# Mutating a nanobody against a LysR family regulator

The target is a LysR family transcriptional regulator from Pseudomonadota, possibly just one domain of the full protein. The site is a mostly helical surface, with a loop and some strand alongside, and the binder is a 124-residue nanobody.

Target sequence: MPASRIPSLNWLRVFEAAAQTESFARAAERLNMSAAAVSQQIKALESHLGRELFTREAKRVVLTEVGRSFLPAVQQSLYSVETTAAALFGTR

Starting nanobody: QVQLQESGGGLVQAGGSLRLSCAASGRTSSINFMGWFRQAPGKEREFVATVNGNEGYTVYADFVKGRFTLSRDNAKNMVYLQMNSLKPEDTAVYYCGASKLSYLSRTGERYDYWGQGTQVTVSS

This is the structural model for those sequences.
């Protein structure tokens, strides 16, 4: 296993969008990215963590059990940064 | 089992405001987030806004940001959708949904409970 490193913030943003929409294409639309780029960044995140976060069985992109467990922390962290930045810097 | 009841719909002129309410009853302790969807005639139900029960973390659809405000009262198991600057294209049946999931979702299939809906009609 590689040395412990914090996952890229961009990977976490992509993970959240894909999970909320259950579609790499819809996540790509929301993030103004290509669907290929979304898929690539999800694969990079999964490789970094050593576990799959989505299953691609059948026609849907669905969270694995690990993905379901990880997502609340990701959502809360991204929300906390966004709201704190808005409060401190007036962007919201 | 959870029951959801919407109220506050009606007829309003363009530029006007309405406040929708959704009351949850039953085994409400299992609900982690509540939100609103809408469905216009001949269209699919679409996401409007959702909020979690703990932190007030709120997510809005892009088309309603800035005009609608979602709030909640955990003591009463209520969520409210304050809708300002209404447009004729906001005309739809608005449905309250609730989910037991531990994360927020914009996907209707992830909501476990639904209300009967309340009609909002915005005249030009």
């Amino acid at each position: 296993m590689p040395a412990s490193r914090i996952p890229s913030l961009n990977w976490l943003r992509v993970f959240e969008a894909a999970a909320q929409t259950e579609s790499f294409a819809r996540a790509a639309e929301r993030l103004n990215m290509s669907a290929a780029a979304v898929s690539q960044q999800i694969k990079a995140l999964e490789s970094h963590l050593g576990r799959e976060l989505f299953t691609r069985e059948a026609k849907r992109v669905v969270l694995t059990e690990v993905g379901r467990s990880f997502l609340p922390a990701v959502q809360q962290s991204l929300y906390s940064v966004e709201t704190t930045a808005a409060a401190l810097f007036g962007t919201r | 089992q959870v029951q959801l009841q919407e109220s506050g719909g009606g007829l309003v002129q363009a530029g006007g405001s309405l406040r929708l309410s959704c009351a949850a009853s039953g085994r409400t302790s299992s609900i982690n987030f509540m939100g609103w969807f809408r469905q216009a005639p001949g269209k699919e139900r679409e996401f409007v806004a959702t909020v979690n029960g703990n932190e007030g973390y709120t997510v809005y659809a892009d088309f309603v940001k800035g005009r609608f405000t979602l709030s909640r009262d955990n003591a009463k198991n209520m969520v409210y959708l304050q809708m300002n600057s209404l447009k004729p294209e906001d005309t739809a049946v608005y449905y309250c949904g609730a989910s037991k999931l531990s994360y927020l979702s914009r996907t209707g299939e992830r909501y476990d409970y639904w209300g009967q809906g309340t009609q909002v009609t915005v005249s030009s």

Numbering runs sequentially along each chain, without an antibody scheme. At the start, the nanobody's CDR2 lies against target Gln75, Gln76 and Tyr79, while CDR3 spans from target Gln20 and Glu22 to Leu63 and Leu71. Every structure and binding verdict here comes from computation, with nothing measured.

All mutations are in the nanobody. Each design is made from, and compared with, the best so far, which I call the incumbent.

## Tyrosine 103 to aspartate, serine 105 to glutamate, arginine 106 to threonine

In CDR3, Tyr103 rests on target Leu63, Arg68 and Leu71, and Ser105 grazes target Gln20 and Glu22. Arg106 hydrogen bonds to target Gln20, including backbone to backbone, and lies against the similarly charged Arg30.

When these mutations enter the incumbent, predicted binding declines. No reliable pose emerges. Trading an aromatic ring for a charge beside two leucines is a plausible cause, though the three effects cannot be separated.

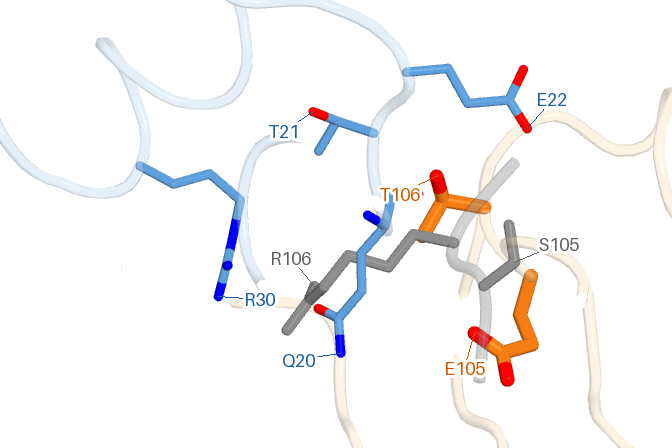
Threonine 106 and glutamate 105 overlaid near target Gln20, Glu22 and Arg30, with old side chains gray, new ones orange and target residues blue. These views use one predicted model apiece and draw its polar contacts as dashes; the text follows the consensus of the predictions, so the two can differ.

## Glutamate 55 to proline, glycine 56 to tryptophan, arginine 110 to lysine

In CDR2, Glu55 leans on target Gln76 and Gly56 brushes target Tyr79. Arg110 in CDR3 forms a salt bridge with target Glu22.

The computed verdict on this trio: probably a worse binder. Its placement is uncertain. Lysine keeps the charge but has different hydrogen-bonding geometry, and proline followed by tryptophan could reshape CDR2.

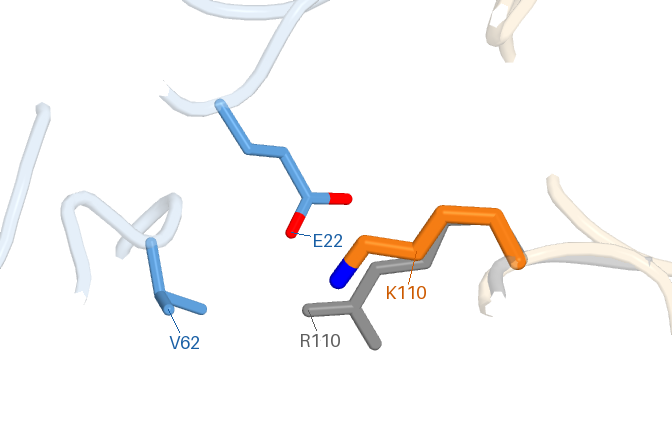
Arginine 110 to lysine, overlaid near target Glu22 and Val62.

## Serine 105 to tyrosine

Ser105 makes only glancing contact with target Gln20 and Glu22.

In the tyrosine variant, predicted recognition of the target is poorer, with no dependable pose. A residue with little contact need not have spare room around it, and the ring may simply not fit.

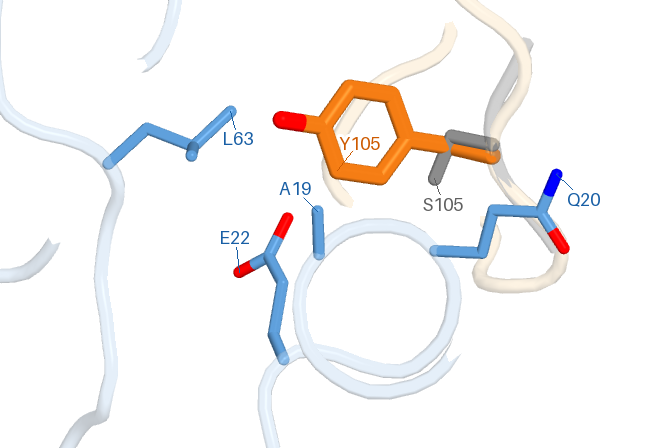
Serine 105 to tyrosine, overlaid near target Ala19, Gln20, Glu22 and Leu63.

## Tyrosine 57 to aspartate

Tyr57 in CDR2 hydrogen bonds to target Glu16 and lies against Gln75 and Tyr79.

With aspartate in the incumbent, modelled binding falls, and the complex is not confidently placed. Aspartate probably offers too little surface for packing, and its charge could be repelled by target Glu16.

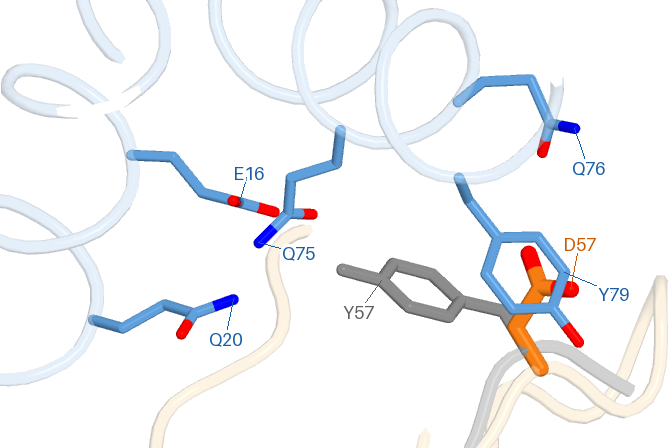
Tyrosine 57 to aspartate, overlaid near target Glu16, Gln75 and Tyr79.

## Serine 105 to leucine

This replaces the small hydroxyl side chain at the edge of target Gln20 and Glu22 with a branched hydrocarbon.

The prediction for leucine: probably a weaker binder, again without a trustworthy pose. Since tyrosine also loses on its own, I infer that this position needs serine's small size or its hydroxyl.

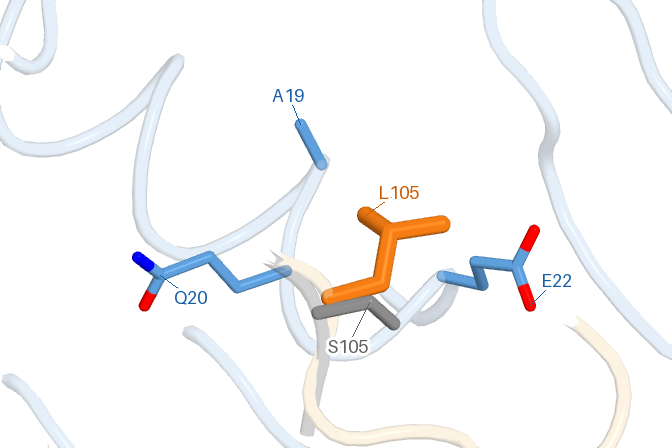
Serine 105 to leucine, with target Ala19, Gln20 and Glu22.

## Glycine 56 to leucine, tyrosine 103 to arginine, leucine 104 to tyrosine

Gly56 skims target Tyr79, Tyr103 covers target Leu63, Arg68 and Leu71, and the backbone of Leu104 hydrogen bonds to target Gln75.

In this variant, computed recognition is worse, and no clear pose forms. Arginine would put a positive charge beside target Arg68, though either added bulky group could also interfere.

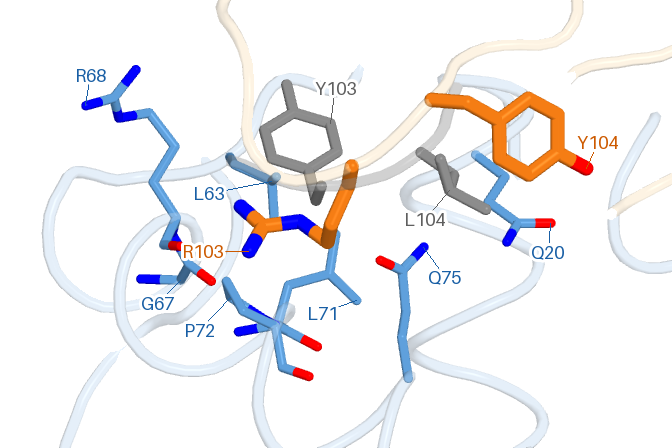
Arginine 103 and tyrosine 104 overlaid near target Leu63, Arg68, Leu71 and Gln75.

## Threonine 107 to leucine

Thr107 in CDR3 hydrogen bonds to the backbone of target Gln20 and touches Glu22.

When leucine enters the incumbent, predicted binding improves, and this design takes over. Leu107 gives up the hydrogen bond and packs against target Thr21 and Glu22. Nanobody Tyr57 gains a hydrogen bond to target Gln20, and Leu104 now rests against that glutamine too.

Polar side chains still have carbon surfaces, and covering them probably pays better here than the original hydrogen bond. As a lone mutation, leucine earns the credit.

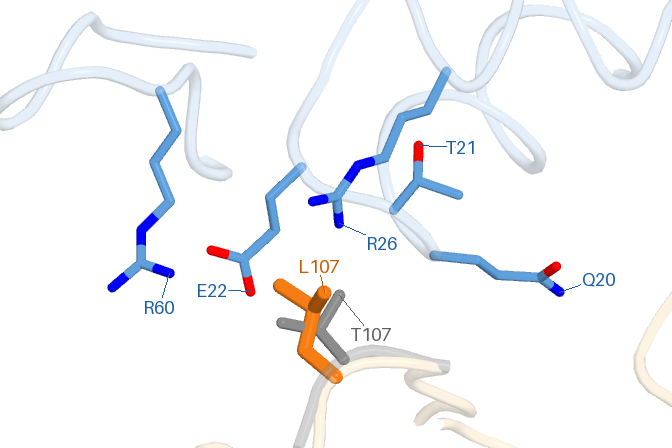
Threonine 107 to leucine, with target Gln20, Thr21 and Glu22.

## Serine 102 to leucine, arginine 106 to proline, glutamate 109 to lysine

Ser102 lightly meets target Arg68 and Pro72, and Arg106 holds target Gln20. Glu109 forms a salt bridge with target Arg60 while sitting near the negative Glu22.

The computed verdict: probably a much worse binder, with no settled pose. Proline lacks a backbone NH and restricts the loop, which could disrupt the pairing with target Gln20. Lysine also reverses the charge facing target Arg60.

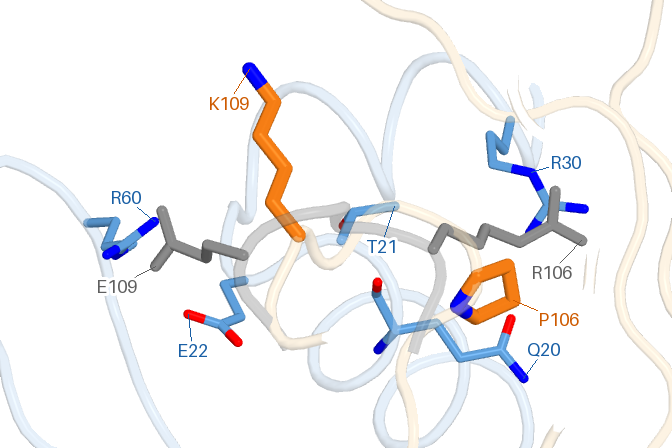
Proline 106 and lysine 109 overlaid near target Gln20, Glu22 and Arg60.

## Glycine 56 to asparagine, serine 102 to lysine, tyrosine 103 to glutamate

In the incumbent, the Gly56 backbone hydrogen bonds to target Tyr79. Ser102 grazes target Arg68 and Pro72, while Tyr103 packs against both, plus Leu63 and Leu71.

In this variant, predicted recognition is far poorer, and the pose is unresolved. Charges of either sign at 103 have now accompanied losses. That suggests the patch prefers a ring, although other mutations are present each time.

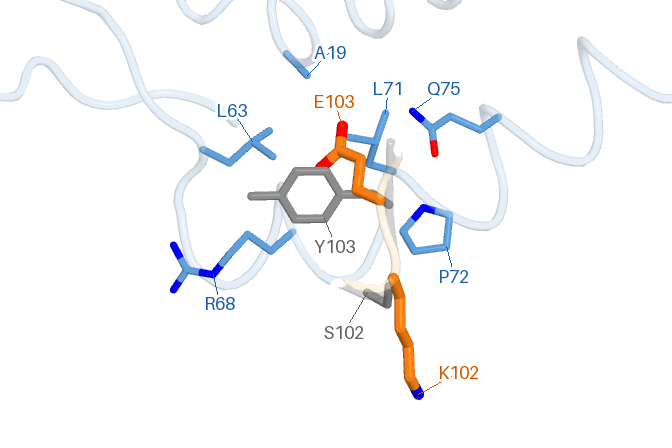
Glutamate 103 and lysine 102 overlaid near target Leu63, Arg68, Leu71 and Pro72.

## Tyrosine 57 to histidine, serine 102 to isoleucine, arginine 106 to tyrosine

Tyr57 hydrogen bonds to target Glu16 and Gln20 and lies on Gln75 and Tyr79. Ser102 is a marginal neighbor of target Arg68 and Pro72, and Arg106 grips target Gln20.

When all three enter the incumbent, modelled binding drops sharply. No credible pose remains to explain why. Histidine may pack less well, or the larger residue at 102 or the rigid ring at 106 may disturb CDR3.

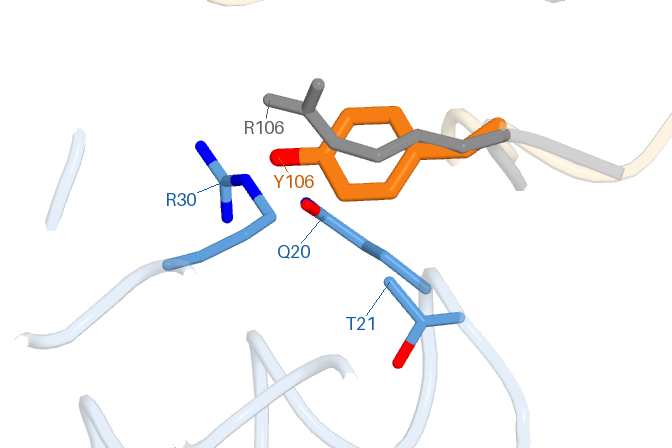
Arginine 106 to tyrosine, overlaid near target Gln20, Thr21 and Arg30.

## Tyrosine 57 to methionine, serine 102 to glutamate, leucine 104 to alanine

Tyr57 and Ser102 have the contacts just described. Leu104 touches target Gln20 and bonds through its backbone to target Gln75.

The prediction for this set: probably a better binder, and it becomes the incumbent. Met57 keeps the packing on target Gln75 and Tyr79 without either hydrogen bond. Ala104 retains the backbone bond but loses the Gln20 contact, and Glu102 only brushes target Pro72.

These contacts do not explain the gain. They do suggest that nonpolar packing can suffice at 57, and that 104 needs little side chain.

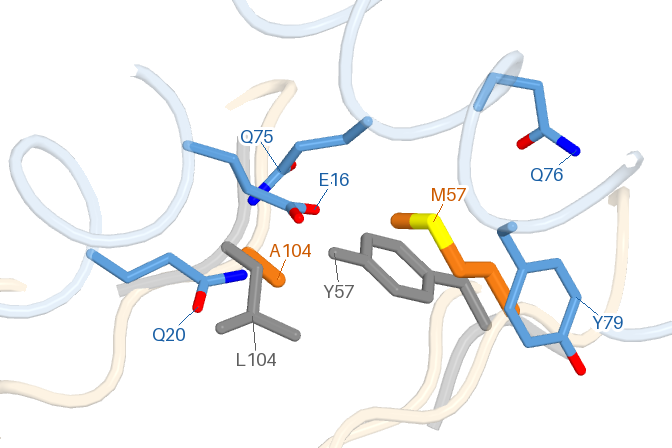
Methionine 57 and alanine 104, with target Glu16, Gln20, Gln75 and Tyr79.

## Asparagine 54 to glycine, threonine 58 to valine, arginine 106 to leucine

In CDR2, Asn54 has no consistent target contact, and Thr58 just reaches target Tyr79. Arg106 bonds to target Gln20 and packs against both it and the positive Arg30.

In this variant, computed recognition is better, so all three mutations carry forward. Leu106 keeps the backbone pairing and the packing, while shedding the charge and the additional hydrogen bond. Gly54 and Val58 add no contacts, but the backbone of framework Tyr60 gains a hydrogen bond to target Arg30.

Relief of repulsion near that arginine is an attractive explanation, though no design isolates it.

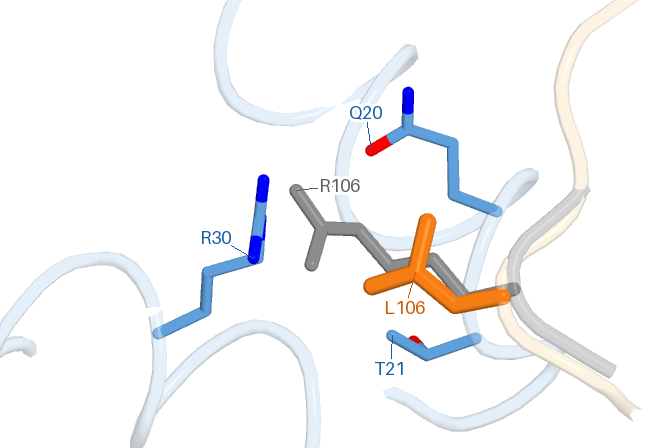
Arginine 106 to leucine, with target Gln20, Thr21 and Arg30.

## Valine 58 to isoleucine, leucine 101 to arginine, glutamate 102 to arginine

All three are peripheral: Val58 grazes target Tyr79, Leu101 target Arg68, and Glu102 target Pro72.

When these enter the incumbent, predicted binding declines steeply, leaving no reliable pose. Two new arginines near target Arg68 could be repelled even from the rim of the interface.

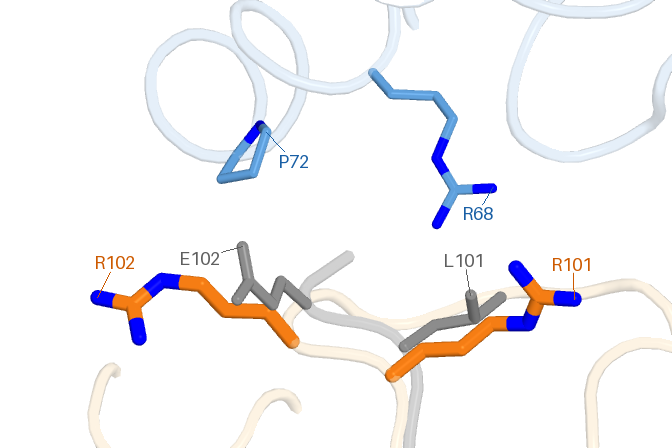
Arginines 101 and 102 overlaid near target Arg68 and Pro72.

## Methionine 57 to leucine, leucine 106 to glutamine, glutamate 109 to tryptophan

Met57 lies on target Gln75 and Tyr79, and Leu106 on target Gln20 and Arg30. By now Glu109 has no lasting target contact.

The computed verdict: probably a far weaker binder, with uncertain placement. Branched leucine may not fit as flexible methionine does, glutamine makes 106 more polar, and tryptophan adds bulk. Any of these could be responsible.

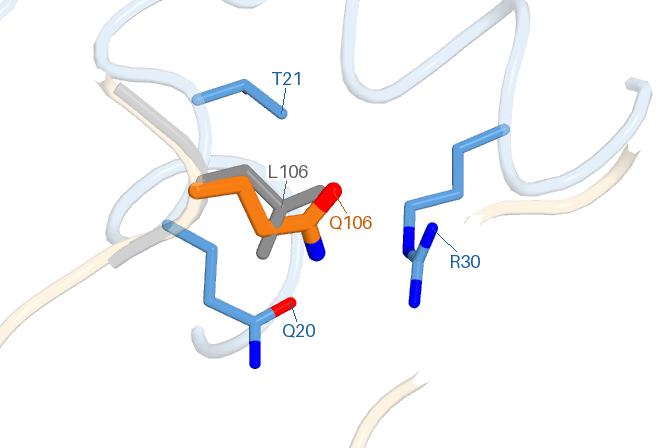
Leucine 106 to glutamine, overlaid near target Gln20, Thr21 and Arg30.

## Arginine 110 to serine

Arg110 forms its salt bridge with target Glu22, despite lying close to the positive target Arg60.

In the serine variant, predicted recognition is much poorer, and no convincing pose survives. Serine has neither the reach nor the charge to replace arginine. Engaging target Glu22 apparently outweighs any repulsion from Arg60.

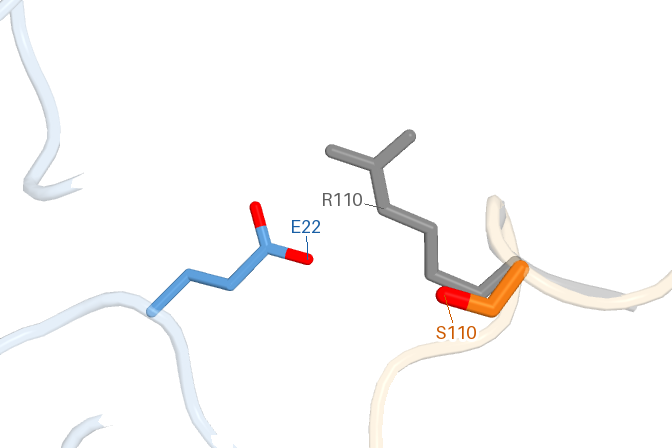
Arginine 110 to serine, overlaid near target Glu22.

## Valine 58 to threonine, alanine 104 to leucine, serine 105 to tyrosine

Val58 skims target Tyr79, Ala104 bonds through its backbone to target Gln75, and Ser105 brushes target Gln20.

With these in the incumbent, modelled binding falls a long way, and the pose is doubtful. Two mutations restore residues found in earlier incumbents. That makes Tyr105, which already lost alone, the main suspect.

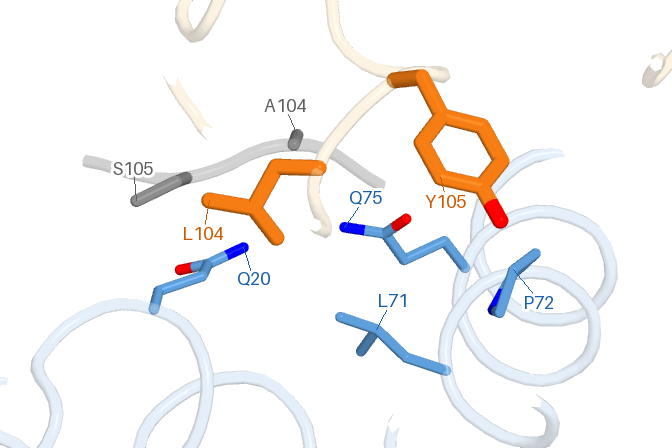
Leucine 104 and tyrosine 105, with target Gln20, Leu71, Pro72 and Gln75.

## Glycine 56 to isoleucine, glutamate 102 to aspartate, arginine 110 to tyrosine

The Gly56 backbone bonds to target Tyr79, Glu102 grazes target Pro72, and Arg110 pairs with target Glu22.

The prediction for this combination: probably a worse binder, though it keeps a pose. Ile56 and Asp102 preserve their predecessors' contacts, and Tyr110 hydrogen bonds to and packs against target Glu22. Nanobody Met57 gains contact with target Gln76, as does framework Asp62 with target Arg30.

The added contacts are not enough to displace the incumbent. Tyrosine may be only a partial substitute for the salt bridge, though the other mutations could contribute.

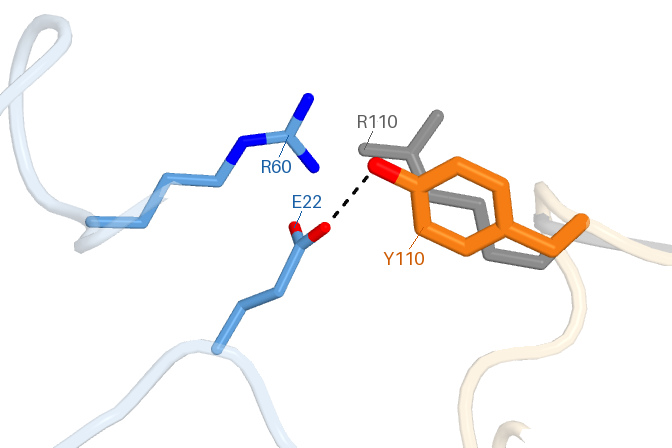
Arginine 110 to tyrosine, with target Glu22 and Arg60.

## Leucine 101 to arginine, serine 105 to asparagine, arginine 110 to tyrosine

Leu101 and Ser105 lightly touch target Arg68 and Gln20 respectively, while Arg110 supplies the bridge to target Glu22.

In this variant, computed recognition is far poorer, with no dependable pose. Tyr110 is compatible with a pose in the previous design, so charge at 101 or extra size at 105 likely adds to the damage.

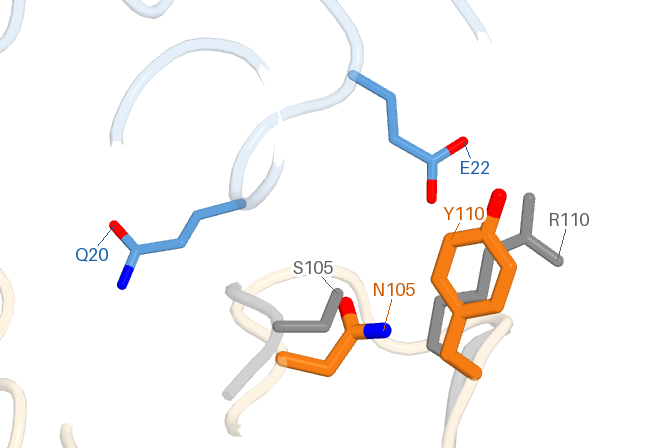
Tyrosine 110 and asparagine 105 overlaid near target Gln20 and Glu22.

## The resulting design and what the target wants

The best design overall carries Gly54, Met57, Val58, Glu102, Ala104, Leu106 and Leu107. It is predicted to bind far better than the start, with moderate confidence in its interface.

Final nanobody: QVQLQESGGGLVQAGGSLRLSCAASGRTSSINFMGWFRQAPGKEREFVATVNGGEGMVVYADFVKGRFTLSRDNAKNMVYLQMNSLKPEDTAVYYCGASKLEYASLLGERYDYWGQGTQVTVSS

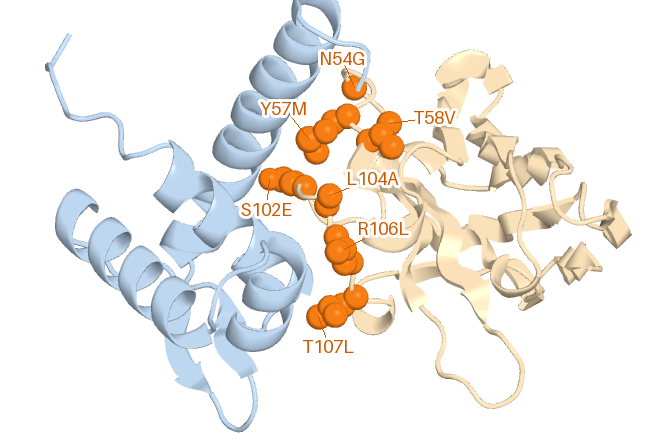
The whole final complex, with the target pale blue, the nanobody pale orange and side chains that differ from the start as orange spheres.

The predictions favor nonpolar packing supported by backbone hydrogen bonds. In CDR3, that means leucine at 107 against target Thr21 and Glu22, leucine at 106 against target Gln20 and Arg30, and tyrosine at 103 over target Leu63 and Leu71. In CDR2, methionine at 57 covers target Gln75 and Tyr79, while Glu55 rests on target Gln76. The backbones of nanobody Gly56, Tyr60, Ala104 and Leu106 bond to target Tyr79, Arg30, Gln75 and Gln20 respectively.

Two salt bridges complete the modelled interface: nanobody Arg110 with target Glu22, and nanobody Asp62 with target Arg30. Lone mutations give the firmest guidance, favoring leucine at 107, arginine at 110 and serine at 105, and arguing against aspartate at 57. More tentatively, the predictions discourage a charge at 103, proline at 106, and positive side chains at 101 and 102 near target Arg68.